Engineer: The target is a nucleotidyltransferase family protein from Xanthomonadales, possibly a single domain of it: MANYESILSALQRAGVRYVVAGGFAVNLHGFLRFTKNLDVLIDLAPANAALAMAVLDACGLKPRAPVPLCDFADADKRSEWAEQRNMLVFQLWHPSDPFCTVDIFIRNPIDFERLWTRAVIAPFGNVECRIAGVEDLIAMKTLAGRPQDLRDIEQLRRIESLQGSAPNDV

The starting minibinder is: MKISEEELERNLESAKEEIPEAIKEYVKELREELGGIDDEEFKKYDYEGYEKEKAFFMSLYKIILKRLRKQ

A model of the two together, with the target as the first chain:
Amino acid sequence: MANYESILSALQRAGVRYVVAGGFAVNLHGFLRFTKNLDVLIDLAPANAALAMAVLDACGLKPRAPVPLCDFADADKRSEWAEQRNMLVFQLWHPSDPFCTVDIFIRNPIDFERLWTRAVIAPFGNVECRIAGVEDLIAMKTLAGRPQDLRDIEQLRRIESLQGSAPNDV
Amino acid sequence: MKISEEELERNLESAKEEIPEAIKEYVKELREELGGIDDEEFKKYDYEGYEKEKAFFMSLYKIILKRLRKQ
């Protein structure tokens, strides 16, 4: 709790454009299940990516891969990682707390502006964080297609149906 | 948020049954990925990691419960 709350607070205070996804977002939408890392999408524009890495560095996070943090802000480096290493996320961890891990998507599977404008504000401790909306979470998990993603989709569709609306009548 | 408190409680009980196994598997993965952690250091992470992950999970439950009760 405290480490992830502090990290999200730092990103938000610095003005980093981010959206939380993955198991954290699933939990915060109301399907409680074990989750082990913080999955984040960011605006990959150079200034925002560089700011995000500076904030995460100040939080004491280190990349799991043997590369400098600043390389994340380089779109050509991210493309090399995706194509040559089959990397989906840039993984960071805290050397003093190996259970504190943050995964940053190196390519956004959904247009970031769409994700940003459809994001939901949810409390996480003292932070009002942005989490991906249910529809966008389903879309991202459909692309991933892992067993846990399929279970999450089932529950997210249930949550979506409970949010059902009265028809917009005349 | 439209789920009921009763639903959340059932979900919590189901998840609690899965957590000990899931944490054990995660700790094994971390040991392999971190490499070079000796057995004594790993035992420290195993015990402290379990309690920390359980506490974190319970904090997520409390956050969701508080949100349900405010709406």
């Amino acid at each position: 709790m405290a480490n992830y709350e502090s990290i999200l607070s730092a990103l938000q205070r610095a003005g980093v454009r981010y959206v939380v996804a993955g198991g954290f977002a699933v939990n915060l939408h109301g399907f409680l299940r074990f989750t082990k890392n913080l999955d984040v999408l960011i605006d990959l524009a150079p200034a925002n990516a560089a700011l995000a890495m500076a904030v995460l560095d100040a939080c004491g996070l280190k990349p799991r891969a043997p590369v400098p943090l600043c390389d994340f802000a380089d779109a050509d480096k991210r493309s090399e990682w995706a194509e040559q290493r089959n990397m989906l996320v840039f993984q960071l961890w805290h050397p003093s707390d190996p259970f504190c891990t943050v995964d940053i998507f190196i390519r956004n599977p959904i247009d970031f502006e769409r994700l940003w404008t459809r994001a939901v504000i949810a409390p996480f401790g003292n932070v009002e964080c942005r989490i991906a909306g249910v529809e966008d979470l389903i879309a991202m998990k459909t692309l991933a297609g892992r067993p846990q993603d399929l279970r999450d989709i089932e529950q997210l569709r249930r949550i979506e149906s409970l949010q059902g609306s009265a028809p917009n009548d005349v | 948020m439209k789920i009921s408190e009763e639903e959340l409680e059932r979900n919590l009980e189901s998840a609690k049954e899965e957590i000990p196994e899931a944490i054990k598997e995660y700790v094994k993965e971390l040991r392999e990925e971190l490499g070079g952690i000796d057995d004594e250091e790993f035992k420290k992470y195993d015990y402290e990691g379990y309690e920390k992950e359980k506490a974190f999970f319970m904090s997520l439950y409390k956050i969701i419960l508080k949100r349900l009760r405010k709406q």

Analyst: Every structure and binding outcome here comes from prediction, and nothing has been measured.

Engineer: The first variant is G49A, in the binder's second helix, where the glycine grazes target F99. What happens?

Analyst: It is computed to be unfavorable, and no reliable pose emerges. There may be too little room near F99 for even a methyl group.

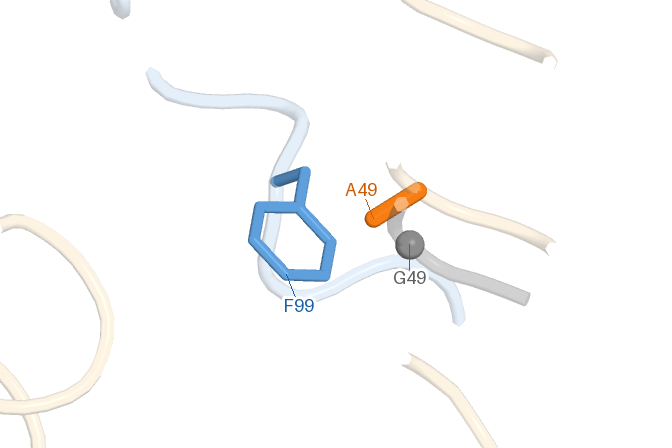
G49A beside target F99, with the old side chain gray, the new one orange and target residues blue. Only one of the repeated predictions is pictured each time, with dashes for its possible hydrogen bonds; a bond that most other predictions lack is treated as absent in the text.

Engineer: What about Y26E, F57I, I63L and I64W together? Binder Y26 rests on target K36 and F99, F57 on L32 and R33, and I63 on M1 and F124, while I64 brushes N27, G30 and L32.

Analyst: The set is computed to be unfavorable, leaving the placement uncertain. Losing aromatic rings or adding a bulky tryptophan could each be responsible.

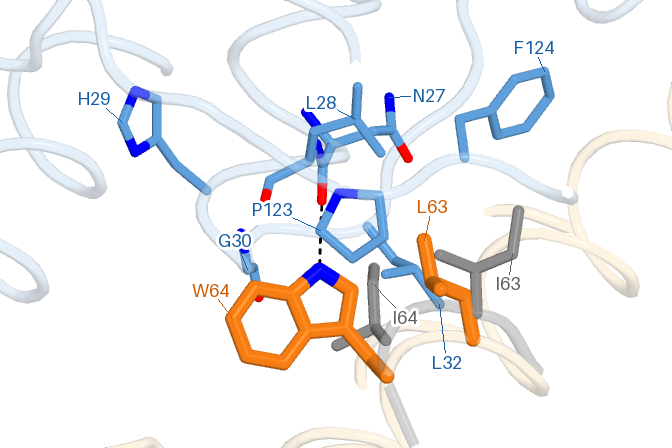
I64W and I63L near target N27, G30, L32 and F124.

Engineer: And N11A alone? This first-helix asparagine lies against target F31 and L32 and hydrogen-bonds to the L32 backbone.

Analyst: That replacement is computed to be strongly unfavorable, with no dependable pose. Alanine is shorter and lacks the amide, so it probably loses both the fit and the hydrogen bond.

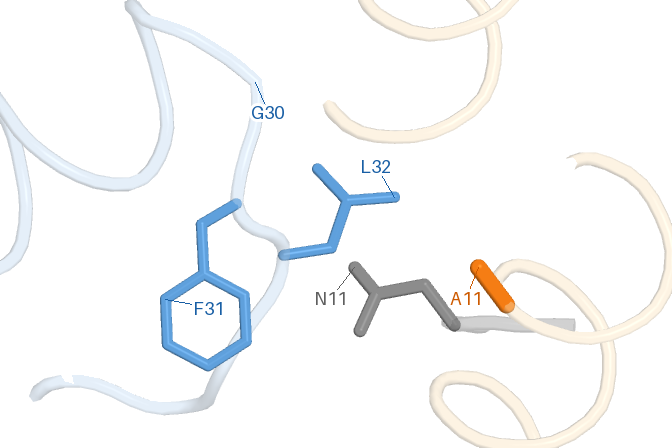
N11A beside target G30, F31 and L32.

Engineer: Take L8N, N11D, A22E and Y45H. Binder L8 skims target L32, N11 meets F31 and L32, A22 touches F34, and Y45 covers P98 and F99.

Analyst: Together they are computed to be very unfavorable, and the binder finds no clear position. More polar groups likely suit these greasy surfaces poorly, though no single replacement can be blamed.

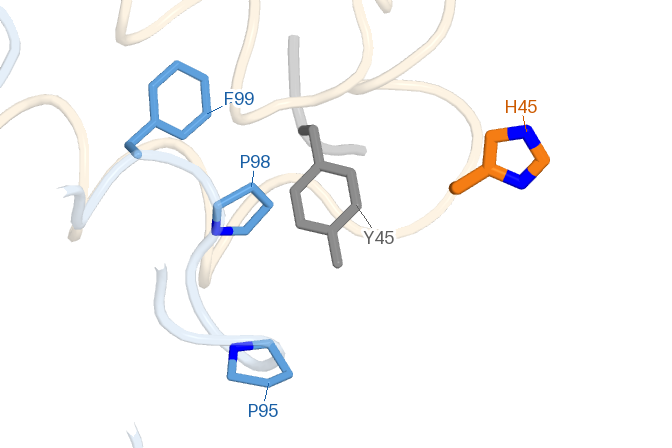
Y45H near target P95, P98 and F99.

Engineer: How does A15V fare? The alanine, in the first helix, only just reaches target L32.

Analyst: It is computed to be strongly favorable and becomes the incumbent. Valine packs against target L32, R33 and F34, suggesting that its branched side chain fills a gap along this loop. Binder I23 moves from target F34 to F99, E18 reaches F34, and F57 trades L32 for T35.

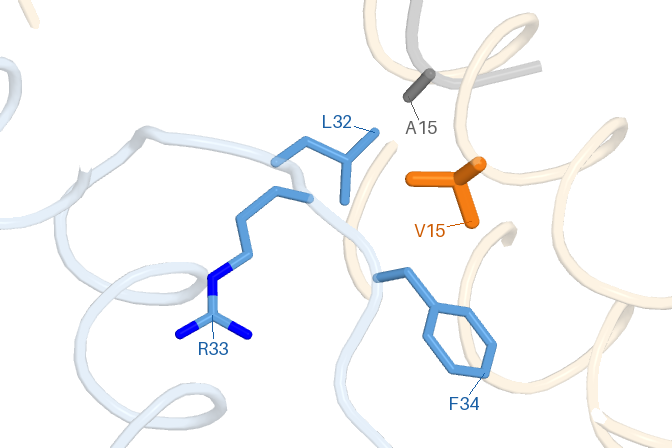
A15V beside target L32, R33 and F34.

Engineer: With V15 in place, consider E7D, E25S, E33V and L34I. Binder E7 and E33 form salt bridges with target R158 and R64, L34 rests on W93, and E25 has no lasting contact.

Analyst: The combination is computed to be unfavorable. Both salt bridges go, and binder I34 leaves target W93 and only brushes P98. Aspartate may be too short to reach its arginine, and valine has no charge to offer.

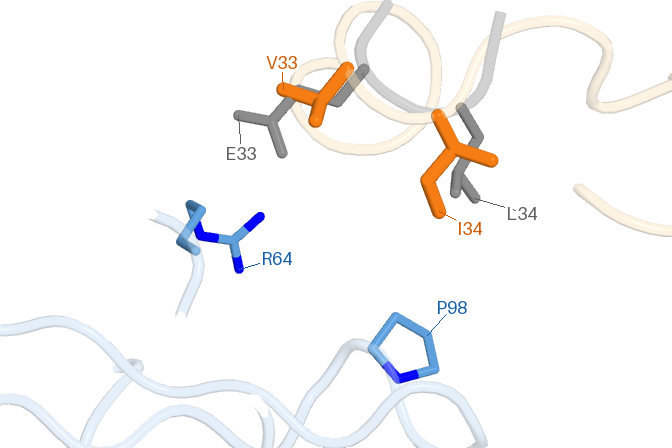
L34I and E33V near target R64 and P98.

Engineer: What of I3Y, E7Q and N11V? Binder I3, in the opening loop, grazes target G30 and R158, E7 pairs with R158, and N11 sits on L32.

Analyst: This variant is computed to be highly unfavorable and has no trustworthy pose. It removes a charge and the asparagine at once, so the cause is unresolved.

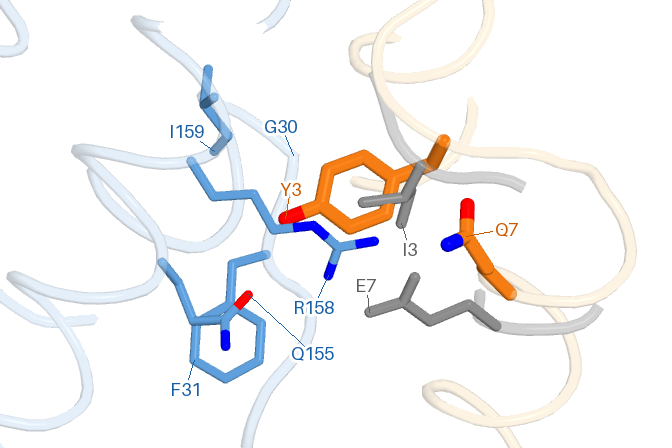
I3Y and E7Q near target G30, F31, R158 and I159.

Engineer: Suppose N11F is the only replacement, where the asparagine touches target L32?

Analyst: The effect is computed to be strongly unfavorable, with no settled pose. Since alanine also fares badly, the site seems to need asparagine's particular size and polarity.

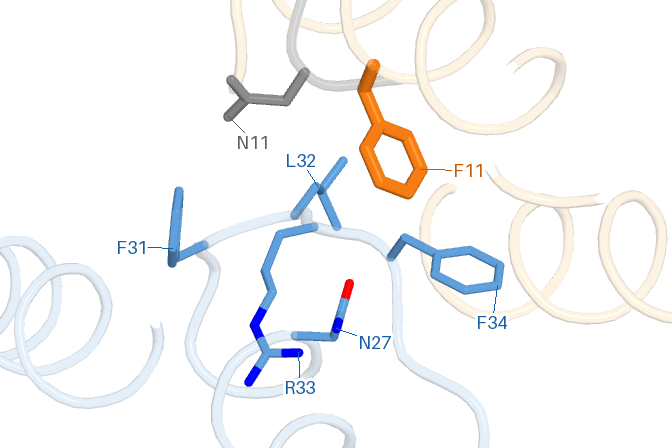
N11F beside target F31, L32, R33 and F34.

Engineer: Next are N11A, E18P and K52P. Binder N11 contacts target L32, E18 lies on F34, and K52 forms a salt bridge with D97.

Analyst: They are computed to be very unfavorable, and no convincing complex appears. N11A is already costly alone, and a proline in each helix probably disrupts the backbone hydrogen bonding too.

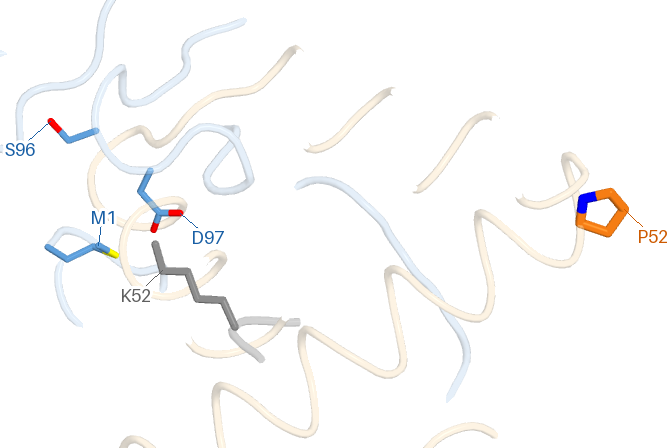
K52P near target M1, S96 and D97.

Engineer: How about L8V, E25L and Y26F? Binder L8 now packs against target L32, Y26 against K36 and F99, and E25 has no regular partner.

Analyst: A pose survives, but the change is computed to be strongly unfavorable. Binder V8 hardly reaches target L32, F26 keeps F99 while exchanging K36 for P98, and L25 stays off the target. The shorter side chain at 8 or the missing hydroxyl at 26 might explain it.

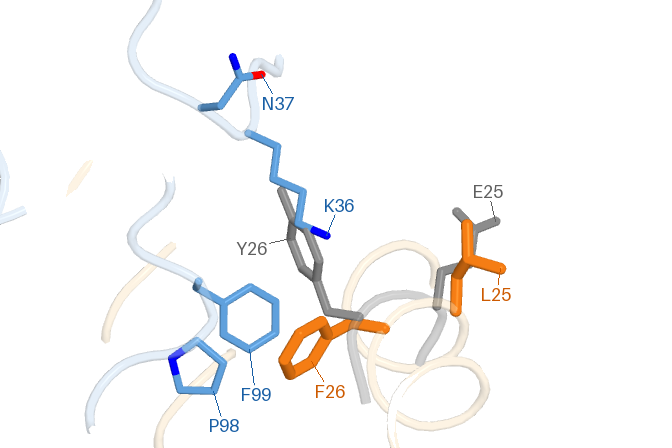
Y26F and E25L near target K36, P98 and F99.

Engineer: And I3E, V15T, V27S and Y45F? Binder I3 skims target G30 and R158, V15 lies along L32 to F34, V27 brushes F99, and Y45 rests on P98.

Analyst: Overall they are computed to be unfavorable. Binder T15 hydrogen-bonds to the target L32 backbone and keeps R33, but it loses F34, as do binder E18 and I19. E3 loses contact, while F45 adds target F99. The new hydrogen bond may not repay the lost hydrophobic packing.

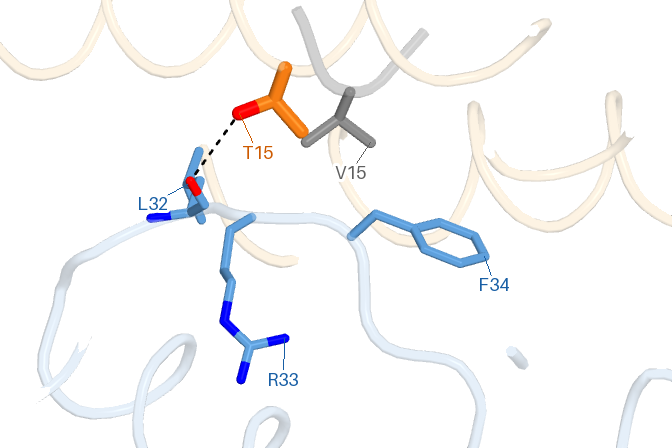
V15T beside target L32, R33 and F34.

Engineer: Now take N11E, V15Y and L60Q. Binder N11 touches target L32, V15 spans L32 to F34, and L60 nestles among F24, N27, L28, L32 and F124.

Analyst: That is computed to be highly unfavorable, with the pose left in doubt. Tyrosine could crowd the loop, glutamine puts a polar group in a largely nonpolar pocket, and the asparagine is gone again.

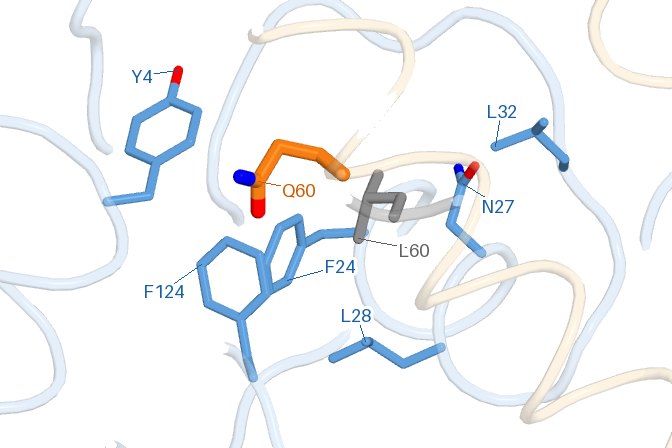
L60Q among target F24, N27, L28, L32 and F124.

Engineer: What does L60F alone do in that same second-helix pocket?

Analyst: It is computed to be roughly neutral, so the incumbent stays. The ring keeps target F24, N27, L28 and F124 but not L32. The pocket apparently accepts a larger hydrophobic group without rewarding it.

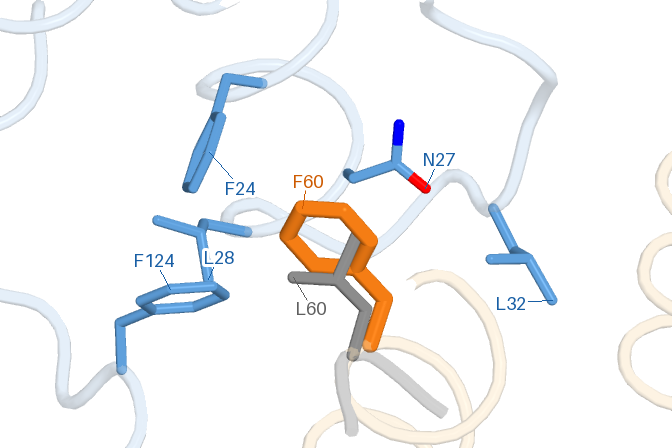
L60F among target F24, N27, L28, L32 and F124.

Engineer: One helical turn away is F56L. The phenylalanine lies against target Y4, F24 and F124.

Analyst: This replacement is computed to be favorable and is carried forward. Leucine retains target Y4 and F24 and swaps F124 for M1, while binder I63 gains target P123. A smaller hydrophobic side chain may let the helix seat better.

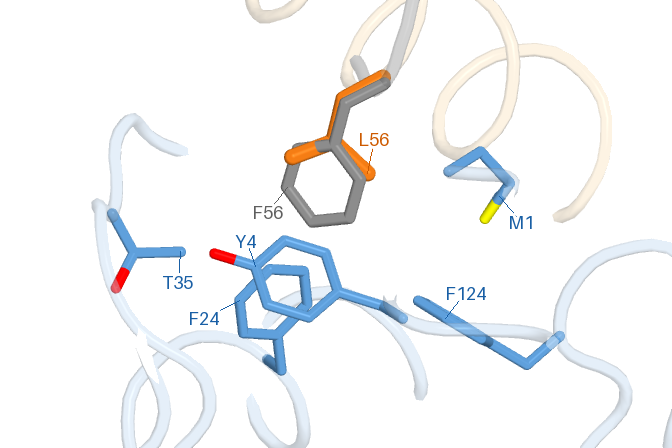
F56L near target M1, Y4, F24 and F124.

Engineer: On that incumbent, consider I19N, E33D, I63V and I64M. Binder I19 packs against target F34, E33 pairs with R64, I63 meets P123 and F124, and I64 meets G30 and L32.

Analyst: The group is computed to be strongly unfavorable and yields no reliable pose. A polar residue against F34, or shorter reach at binder 33 and 63, could contribute.

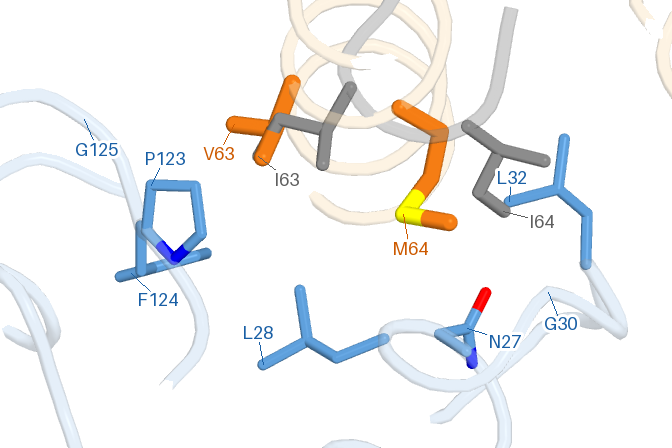
I63V and I64M near target G30, L32, P123 and F124.

Engineer: What about I3W, Y26F, S59Y and R67A? Binder I3 touches target L162, and S59 touches target M1. Y26 lies on target K36, P98 and F99 and hydrogen-bonds to the P98 backbone, as binder R67 does to that of L28.

Analyst: These are computed to be very unfavorable, and the pose shifts. Both hydrogen bonds vanish, and binder L30 and L34 leave target W93. Binder W3 gains a hydrogen bond to the target G30 backbone, while Y59 merely grazes target A2. The lost anchors may matter more than the added rings.

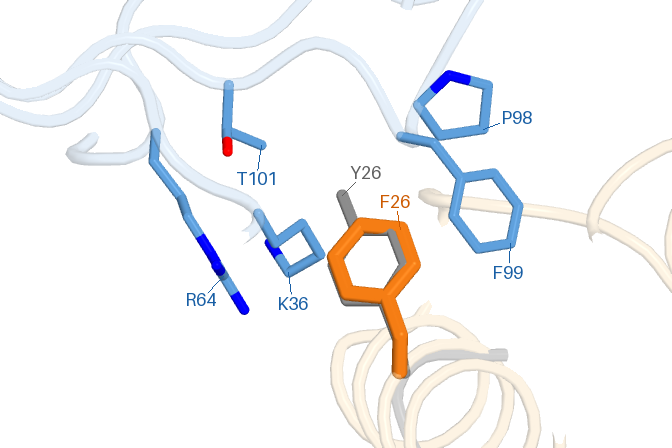
Y26F near target K36, P98 and F99.

Engineer: Then come M1L, Y45L, S59K and L60F. Binder M1 rests on target L162, Y45 on P98 and F99, S59 on the target's M1, and L60 on N27, L28 and F124.

Analyst: The variant is computed to be favorable and takes over as incumbent. Binder K59 forms a salt bridge with target E5 and lies against F124, and F60 adds F24 and L32. Binder L1 moves to target I159, and L45 keeps F99. The new charge pair is a plausible contributor, since L60F alone was neutral earlier, but it is not isolated.

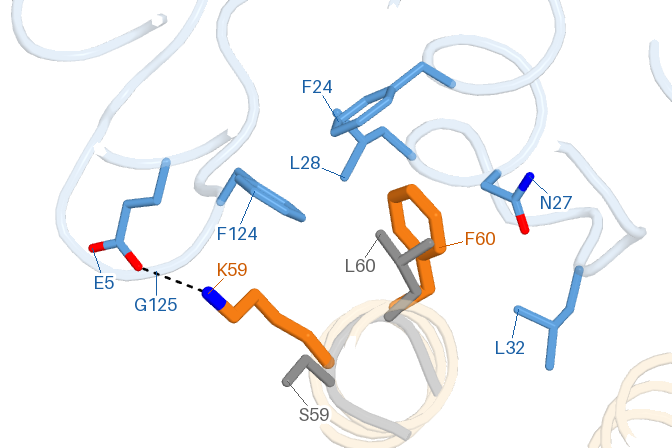
L60F and S59K near target E5, F24, L32 and F124.

Engineer: And E53A, I64L and L68I? Binder E53 packs against target F34, I64 against G30 and L32, and L68 has no persistent contact.

Analyst: They are computed to be favorable and are kept. Binder A53 and I68 make no steady contact, and L64 retains only target G30. Elsewhere, binder K2 gains target L162 and Q163, with a backbone hydrogen bond to the latter. Removing a charge beside F34 might help, but the contacts do not clearly explain the gain.

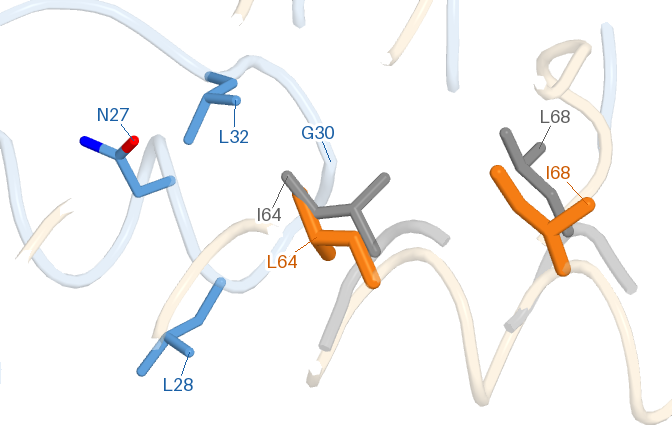
I64L and L68I near target N27, L28, G30 and L32.

Engineer: Which design is best overall?

Analyst: This last incumbent, which is computed to be far more favorable than the start and has a confidently predicted interface. It carries M1L, A15V, Y45L, E53A, F56L, S59K, L60F, I64L and L68I: LKISEEELERNLESVKEEIPEAIKEYVKELREELGGIDDEEFKKLDYEGYEKAKALFMKFYKILLKRIRKQ

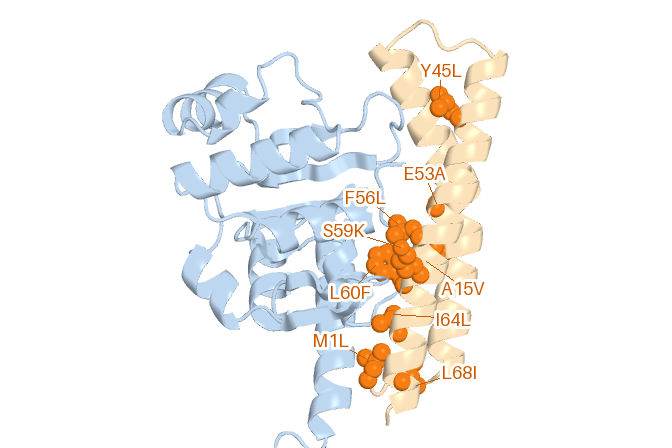
The final complex, with the target pale blue, the binder pale orange and side chains that differ from the start as orange spheres.

Engineer: So what does this target want from a binder?

Analyst: The predictions favor close hydrophobic packing along target L32 to F34, supplied by binder L8, L12, V15, I19 and F57, with asparagine kept at 11. Valine at 15 is the clearest single gain. Around target F24 and F124, they favor leucine at binder 56, leucine or phenylalanine at 60, and isoleucine at 63. Target W93, P98 and F99 are covered by binder Y26, L30, L34 and L45, with glycine preferred over alanine at 49.

At the edges, the best model pairs binder E7, E33, K52 and K59 with target R158, R64, D97 and E5, and uses binder Y26 and R67 for hydrogen bonds to the target backbone. The predictions argue against replacing binder N11. Less firmly, because those replacements come in groups, they disfavor helix prolines, shortened salt-bridge partners, loss of the Y26 hydroxyl, and polar side chains on the hydrophobic patches.